The target is a helix-turn-helix domain-containing protein from Catenibacterium.

Target sequence: MKDEYYKVVGTFFKEKRAVKGVSVNDSAVAVDHAKTWYYDVETGRCRIFLKDTIALCKYFNTDLNELQEYLNNHYYNKK

Starting nanobody, numbered sequentially along the chain: QVQLQESGGGLVQPGGSLRLSCAASGSISSIIFMGWYRQPPGKQREWVATIYRDGSIKYADSVKGRFAISRDNAKNTVYLQMNDLKPEDTAVYYCNADLDEDQSWGQGTQVTVSS

Structure prediction before any mutation:
Amino acid sequence: MKDEYYKVVGTFFKEKRAVKGVSVNDSAVAVDHAKTWYYDVETGRCRIFLKDTIALCKYFNTDLNELQEYLNNHYYNKK
Amino acid sequence: QVQLQESGGGLVQPGGSLRLSCAASGSISSIIFMGWYRQPPGKQREWVATIYRDGSIKYADSVKGRFAISRDNAKNTVYLQMNDLKPEDTAVYYCNADLDEDQSWGQGTQVTVSS
Repeated sequence: MKDEYYKVVGTFFKEKRAVKGVSVNDSAVAVDHAKTWYYDVETGRCRIFLKDTIALCKYFNTDLNELQEYLNNHYYNKK
Repeated sequence: QVQLQESGGGLVQPGGSLRLSCAASGSISSIIFMGWYRQPPGKQREWVATIYRDGSIKYADSVKGRFAISRDNAKNTVYLQMNDLKPEDTAVYYCNADLDEDQSWGQGTQVTVSS
């Protein structure tokens, strides 16, 4: 089991959720999905679509540029 | 169900230090991360610091270098060491635990930094 890209994406959203101080359920409701879907996003079991990625970025007050920078530092530039 | 019990708040002079504690009990195996938030008088609650299950740590810019979060897994307790305290650090400090469905919050402990 190895989808390191989506595990890094999921960790990005988990960190943004911690800053916002909201639950998994709150986050799922905010983008019209089930809590199990959102949990799968955070754990890298979901290959999240662009539409949902943009929706989560808006909810967490972030953007695709920050996500790309996070991926550069934690996936592409792993040393 | 997770219950959180904060302690360590108080009155302190500028430049002083306090150590907050947050003991977790109940279904603690379900905790994803724990953290500290604060609510200054008349303002919205703001994030302070988070410690994740894997031990990684993040801080708000306003406290970086002055505050340190740590965890004692044997006691299921998270600490916030607050050094070089400033009047703007005055707030009710809340401990938070993130669970798979919801979050658990402590009752808060008052920190007052005043000369």

All structures and changes in binding here are computed predictions, not measurements.

The first candidate is Q103R in the binder's CDR3, and it is predicted to bind much less strongly than the starting design. Gln103 lies against target Val22 and Ser23 and hydrogen-bonds to the Val22 backbone. A longer, charged arginine may fit poorly against this loop, but the variant cannot be placed reliably on the target, so its contacts are unknown. The starting design stays.

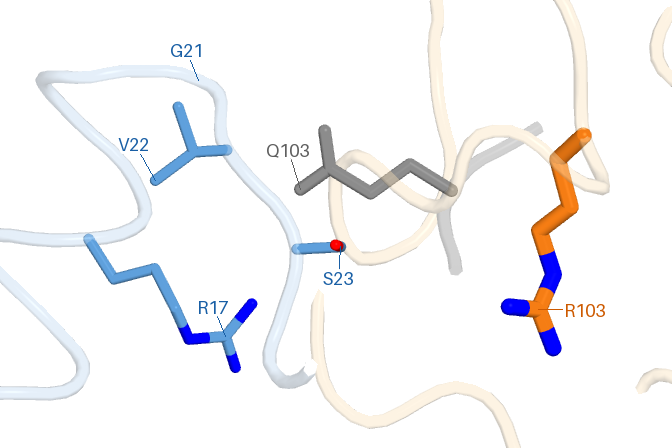
Q103R laid onto the earlier pose near target Arg17, Gly21, Val22 and Ser23, with the old side chain in gray, the new one in orange and target residues in blue. Throughout, dashed lines are the polar contacts of just the one model drawn; the text counts only contacts that most of the models share.

The D98L/L99F variant, also in CDR3, shows far poorer predicted binding and is dropped. Binder Asp98 forms a salt bridge with target Arg17, whereas binder Leu99 has no lasting contact. No dependable pose emerges. Replacing the arginine's charged partner with a hydrocarbon is a plausible cause, although the two edits cannot be separated.

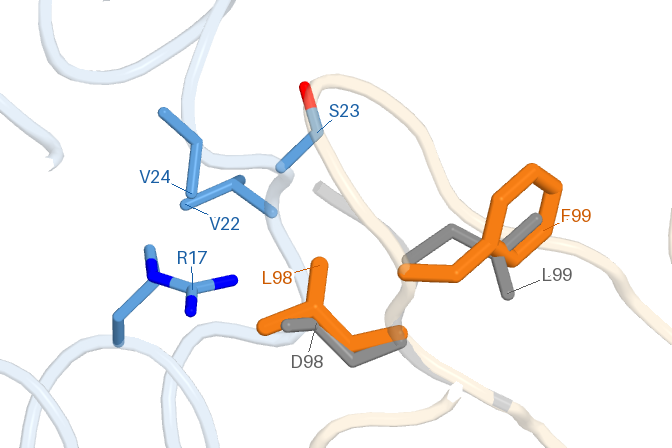
D98L/L99F laid onto the earlier pose, beside target Arg17, Val22, Ser23 and Val24.

S30K, in CDR1, is a large predicted loss for binding. Binder Ser30 makes no consistent contact with the target, and the lysine variant's placement is uncertain, so the contacts do not explain the result. Serine is retained.

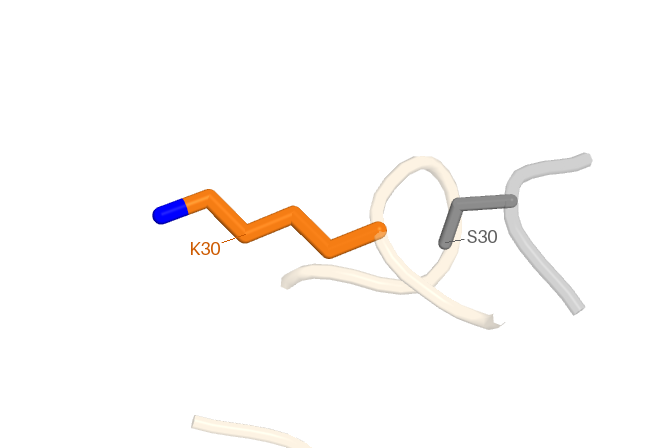
S30K, with no target residue close enough to draw.

The E101Y/Q103T variant, with both edits in CDR3, is expected to bind more strongly and becomes the best design so far. Binder Glu101 rests against target Lys35 and forms a salt bridge with it. Tyrosine gives up that charge pairing but contacts target Lys35, Thr36 and Tyr39, while its backbone hydrogen-bonds to target Ser23 and to the backbones of Val24 and Asn25.

Binder Thr103 still meets target Ser23 but lacks the glutamine's hydrogen bond and contact with Val22, and binder Tyr52 loses touch with target Ala18. The broad aromatic contact and backbone pairing at 101 may outweigh these losses, though this candidate alone cannot assign the credit to either edit.

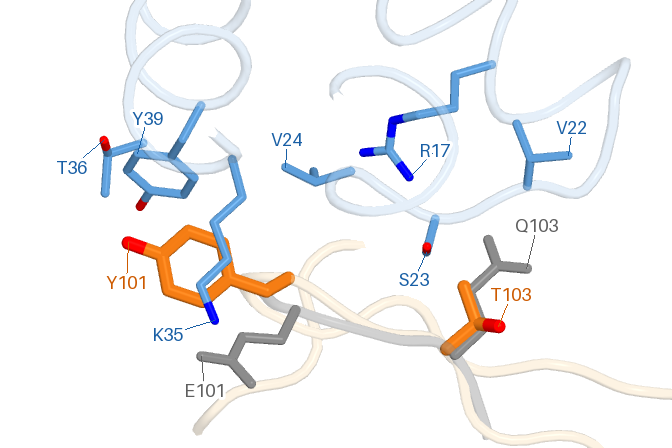
E101Y/Q103T among target Val22, Ser23, Val24, Lys35, Thr36 and Tyr39.

Made on that new background, the Y101L variant shows much poorer binding in the prediction. Leucine is hydrophobic, but it lacks the flat ring and reach that tyrosine offers to target Lys35, Thr36 and Tyr39. That explanation is an inference, since the variant has no trustworthy pose. Tyr101 stays.

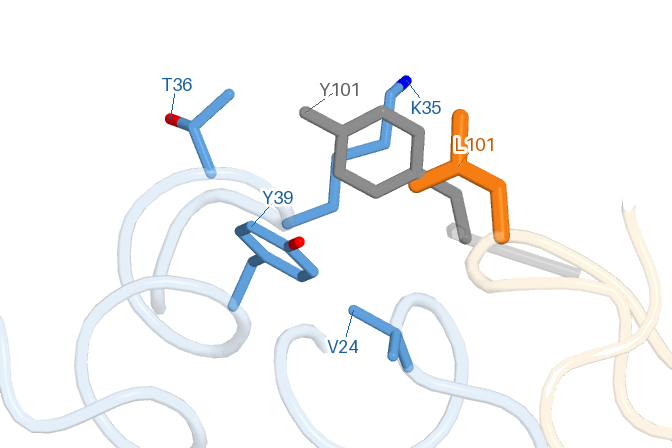
Y101L with target Val24, Lys35, Thr36 and Tyr39.

D98K/D102T, in CDR3, is computed to be a heavy loss for binding and is not kept. Lysine puts a positive charge where binder Asp98 pairs with target Arg17, so repulsion is a reasonable suspicion. Binder Asp102 only grazes target Ser23 and Asn25, but with two edits and an unsettled pose, its replacement may matter too.

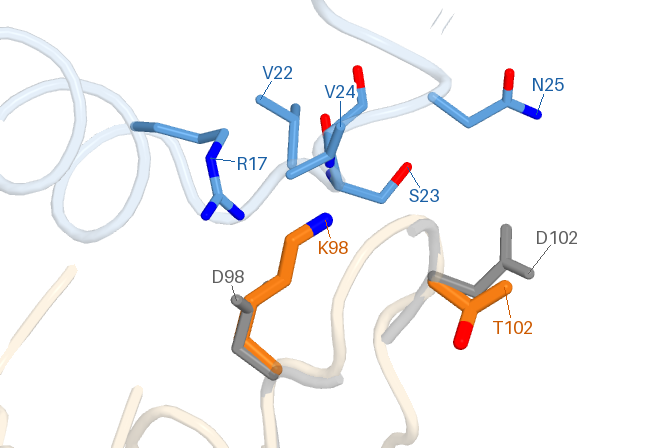
D98K/D102T laid onto the earlier pose, near target Arg17, Ser23 and Asn25.

The D100E variant is predicted to bind more strongly, and the edit is carried forward. In CDR3, binder Asp100 only skims target Val24 and Tyr39. Glutamate has the same charge and one more methylene, which seems to give it the reach to settle against Tyr39. Next door, binder Tyr101 gains contact with target Val24.

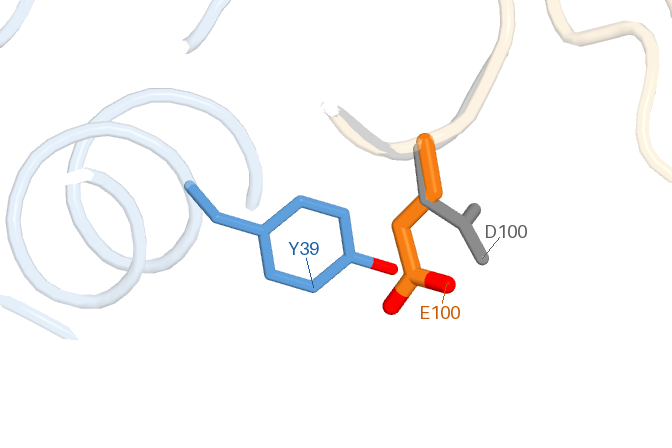
D100E beside target Tyr39.

The D98E variant shows far poorer modelled binding, so Asp98 remains. This is the same lengthening, now applied to the CDR3 residue that pairs with target Arg17, and it leaves the binder without a reliable placement. Negative charge alone is apparently insufficient here: the salt bridge, or the loop around it, may depend on aspartate's shorter reach.

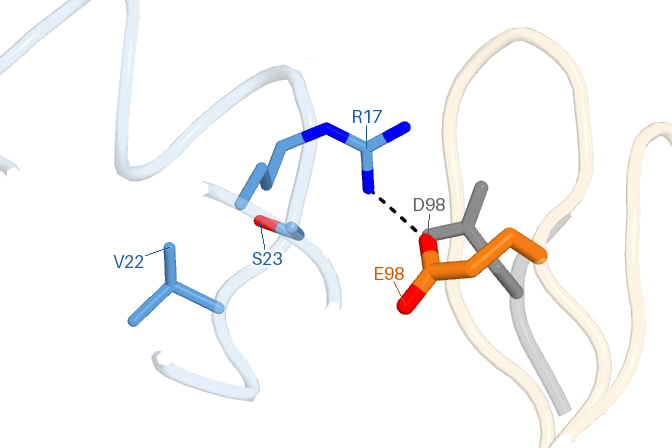
D98E with target Arg17, Val22 and Ser23.

F33Y, in CDR1, is a large predicted loss for binding and is set aside. Binder Phe33 lies across Lys14, Arg17 and Ala18 on a target helix. Tyrosine keeps Ala18 and hydrogen-bonds to the Arg17 backbone, but no longer fits against Lys14 or Arg17.

Other contacts shift too. Binder Lys58 gains a salt bridge with target Glu15, binder Glu100 trades target Tyr39 for backbone bonds to Val24 and Asn25, and binder Tyr101 loses its hold on Val24. Accommodating the added hydroxyl may cost more than the new bonds return.

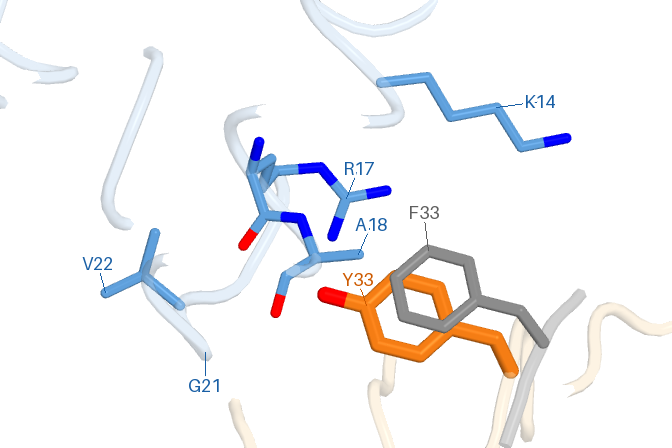
F33Y with target Lys14, Arg17, Ala18, Gly21 and Val22.

The Y101I variant is expected to bind much less strongly than the best design so far and is discarded. Isoleucine preserves the CDR3 backbone hydrogen bonds to target Val24 and Asn25 but loses the tyrosine's packing against Val24, Lys35, Thr36 and Tyr39. Binder Tyr52 also parts from target Lys14. Together with Y101L, this suggests that a branched aliphatic side chain cannot stand in for tyrosine, even when the backbone pairing survives.

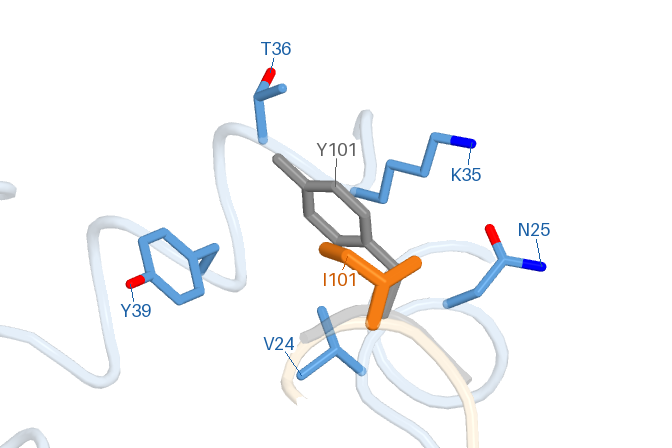
Y101I with target Val24, Asn25, Lys35, Thr36 and Tyr39.

The I32D variant shows better predicted binding and becomes the best design so far. Binder Ile32, in CDR1, has no stable partner on the target, whereas aspartate forms a salt bridge with target Lys14. The neighbouring binder Phe33 already lies against that lysine, so the benefit likely comes from adding a charge pair beside existing packing.

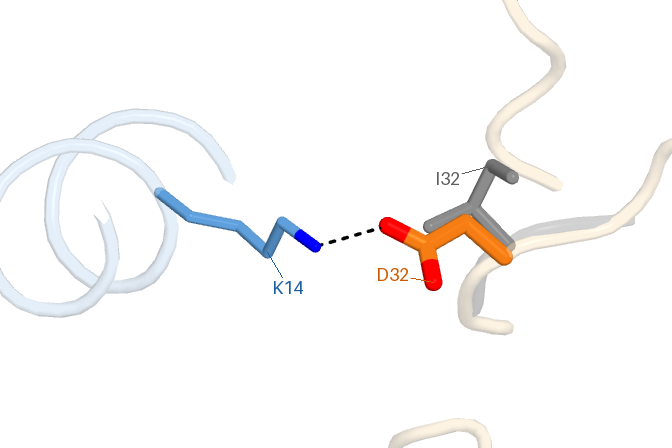
I32D beside target Lys14.

Y52W/Y101D is expected to be a major loss for binding, and neither edit is kept. In CDR2, binder Tyr52 contacts target Lys14, while the larger tryptophan meets Glu15 instead. Binder Lys58 also gains a salt bridge to that glutamate.

In CDR3, Asp101 keeps the backbone hydrogen bond to target Ser23 and forms a salt bridge with Lys35. However, the tyrosine's packing and its backbone pairing with target Val24 and Asn25 disappear, and binder Glu100 leaves target Tyr39. The new charge pairs seem a poor exchange, though the tryptophan may share the blame.

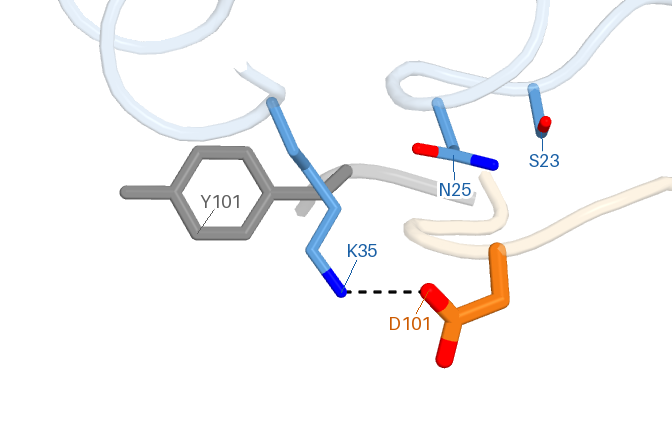
Y101D with target Ser23, Asn25 and Lys35, with the old binder laid onto the new pose.

The I28T variant is predicted to bind about as strongly as the best design so far. Neither isoleucine nor the smaller, more polar threonine steadily engages the target from this CDR1 position, which fits the lack of effect. The edit is not adopted.

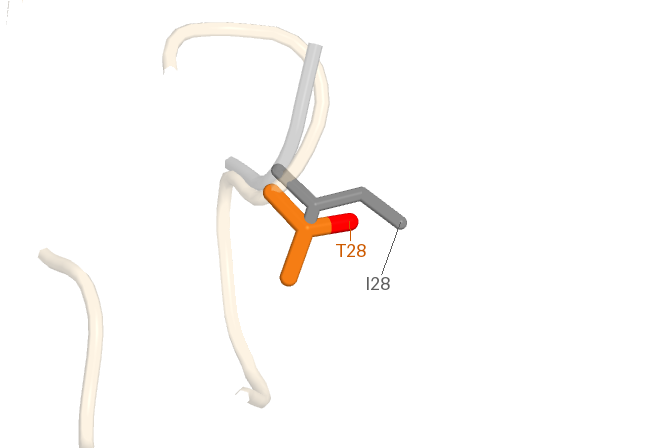
I28T, with no target residue near enough to show.

The L99V variant shows essentially unchanged computed binding, and Leu99 stays. Neither side chain holds a contact with the target from this spot in CDR3. Elsewhere, binder Trp105 picks up target Gly21, while binder Glu100, Tyr101 and Thr103 lose contact with target Tyr39, Thr36 and Ser23, respectively. Some individual contacts can evidently come and go with little net effect.

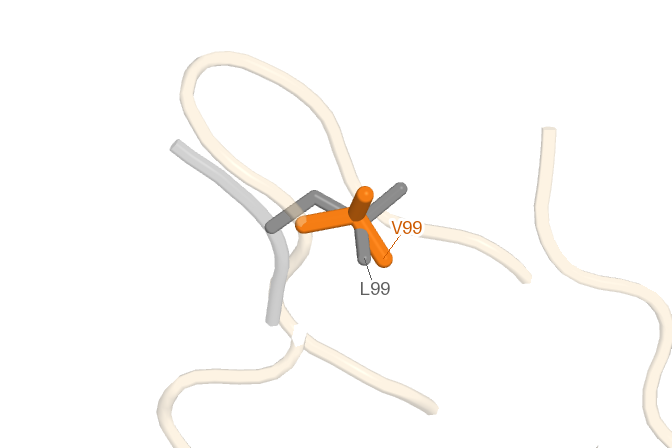
L99V, with no target residue within drawing distance.

I28T/S29Y is predicted to be roughly binding-neutral and is not carried forward. Both CDR1 positions lack a persistent target contact before and after, so the added ring appears to find no partner. Binder Trp105 again meets target Gly21, without a clear benefit.

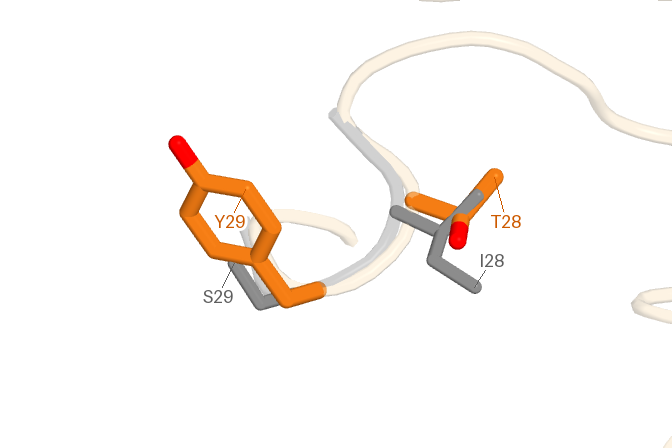
I28T/S29Y, with no target residue close enough to appear.

The E100G variant is computed to bind less strongly, so Glu100 stays. Glycine removes the CDR3 side chain that rests against target Tyr39, leaving only glancing contact with it and Val24. Binder Tyr101 swaps its backbone pairing with target Val24 and Asn25 for a backbone hydrogen bond to Lys35, and binder Thr103 loses target Ser23. Glycine's flexibility may unsettle this stretch of the loop.

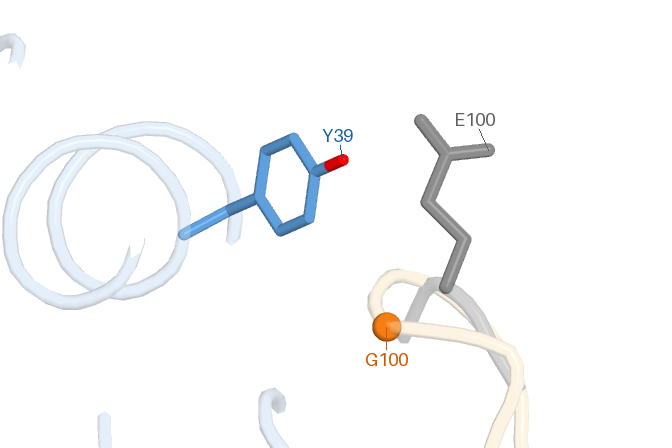
E100G beside target Tyr39.

The T50H variant, in CDR2, shows far poorer predicted binding and is rejected. Threonine and histidine both just brush target Ala18. Binder Phe33 loses contact with target Arg17, while binder Lys58 gains a salt bridge with target Glu15. The bulkier histidine may disturb Phe33, but the contacts only partly explain so large a drop.

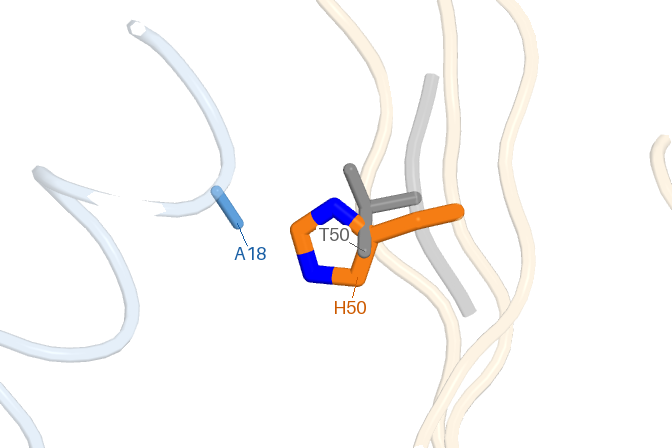
T50H beside target Ala18.

The best design overall carries I32D/D100E/E101Y/Q103T. It is predicted to bind far better than the starting nanobody, with a confidently modelled interface.

Final sequence: QVQLQESGGGLVQPGGSLRLSCAASGSISSIDFMGWYRQPPGKQREWVATIYRDGSIKYADSVKGRFAISRDNAKNTVYLQMNDLKPEDTAVYYCNADLEYDTSWGQGTQVTVSS

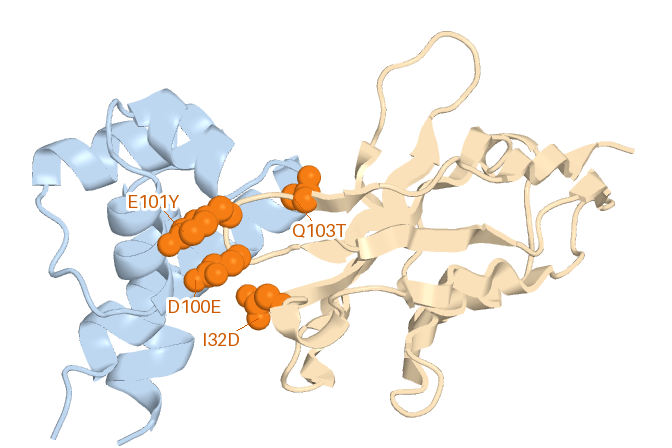
The whole final complex, with the target in pale blue, the binder in pale orange and the side chains that differ from the start as orange spheres.

Against the target helix bearing Lys14, Arg17 and Ala18, the predictions favor phenylalanine at binder position 33, with aspartates at 32 and 98 to pair with the two positive charges. Binder Tyr52 adds contact with target Lys14. Framework residues Tyr37 and Arg45 hydrogen-bond to the target backbone at Ala18 and Gly21, and binder Trp47 covers target Val19, though no alternatives are tested at these three positions.

Along target Ser23 to Asn25 and the helix bearing Lys35, Thr36 and Tyr39, the predictions favor a CDR3 that combines backbone pairing with broad side-chain contact. That means tyrosine at 101 and the reach of glutamate at 100, with threonine accepted at 103.

They argue against aliphatic replacements at binder position 101, glycine at 100, a longer acid at 98, a hydroxyl on the ring at 33, histidine at 50, lysine at 30 and arginine at 103. An extra salt bridge or hydrogen bond looks worthwhile when the aromatic packing at binder positions 33 and 101 stays intact.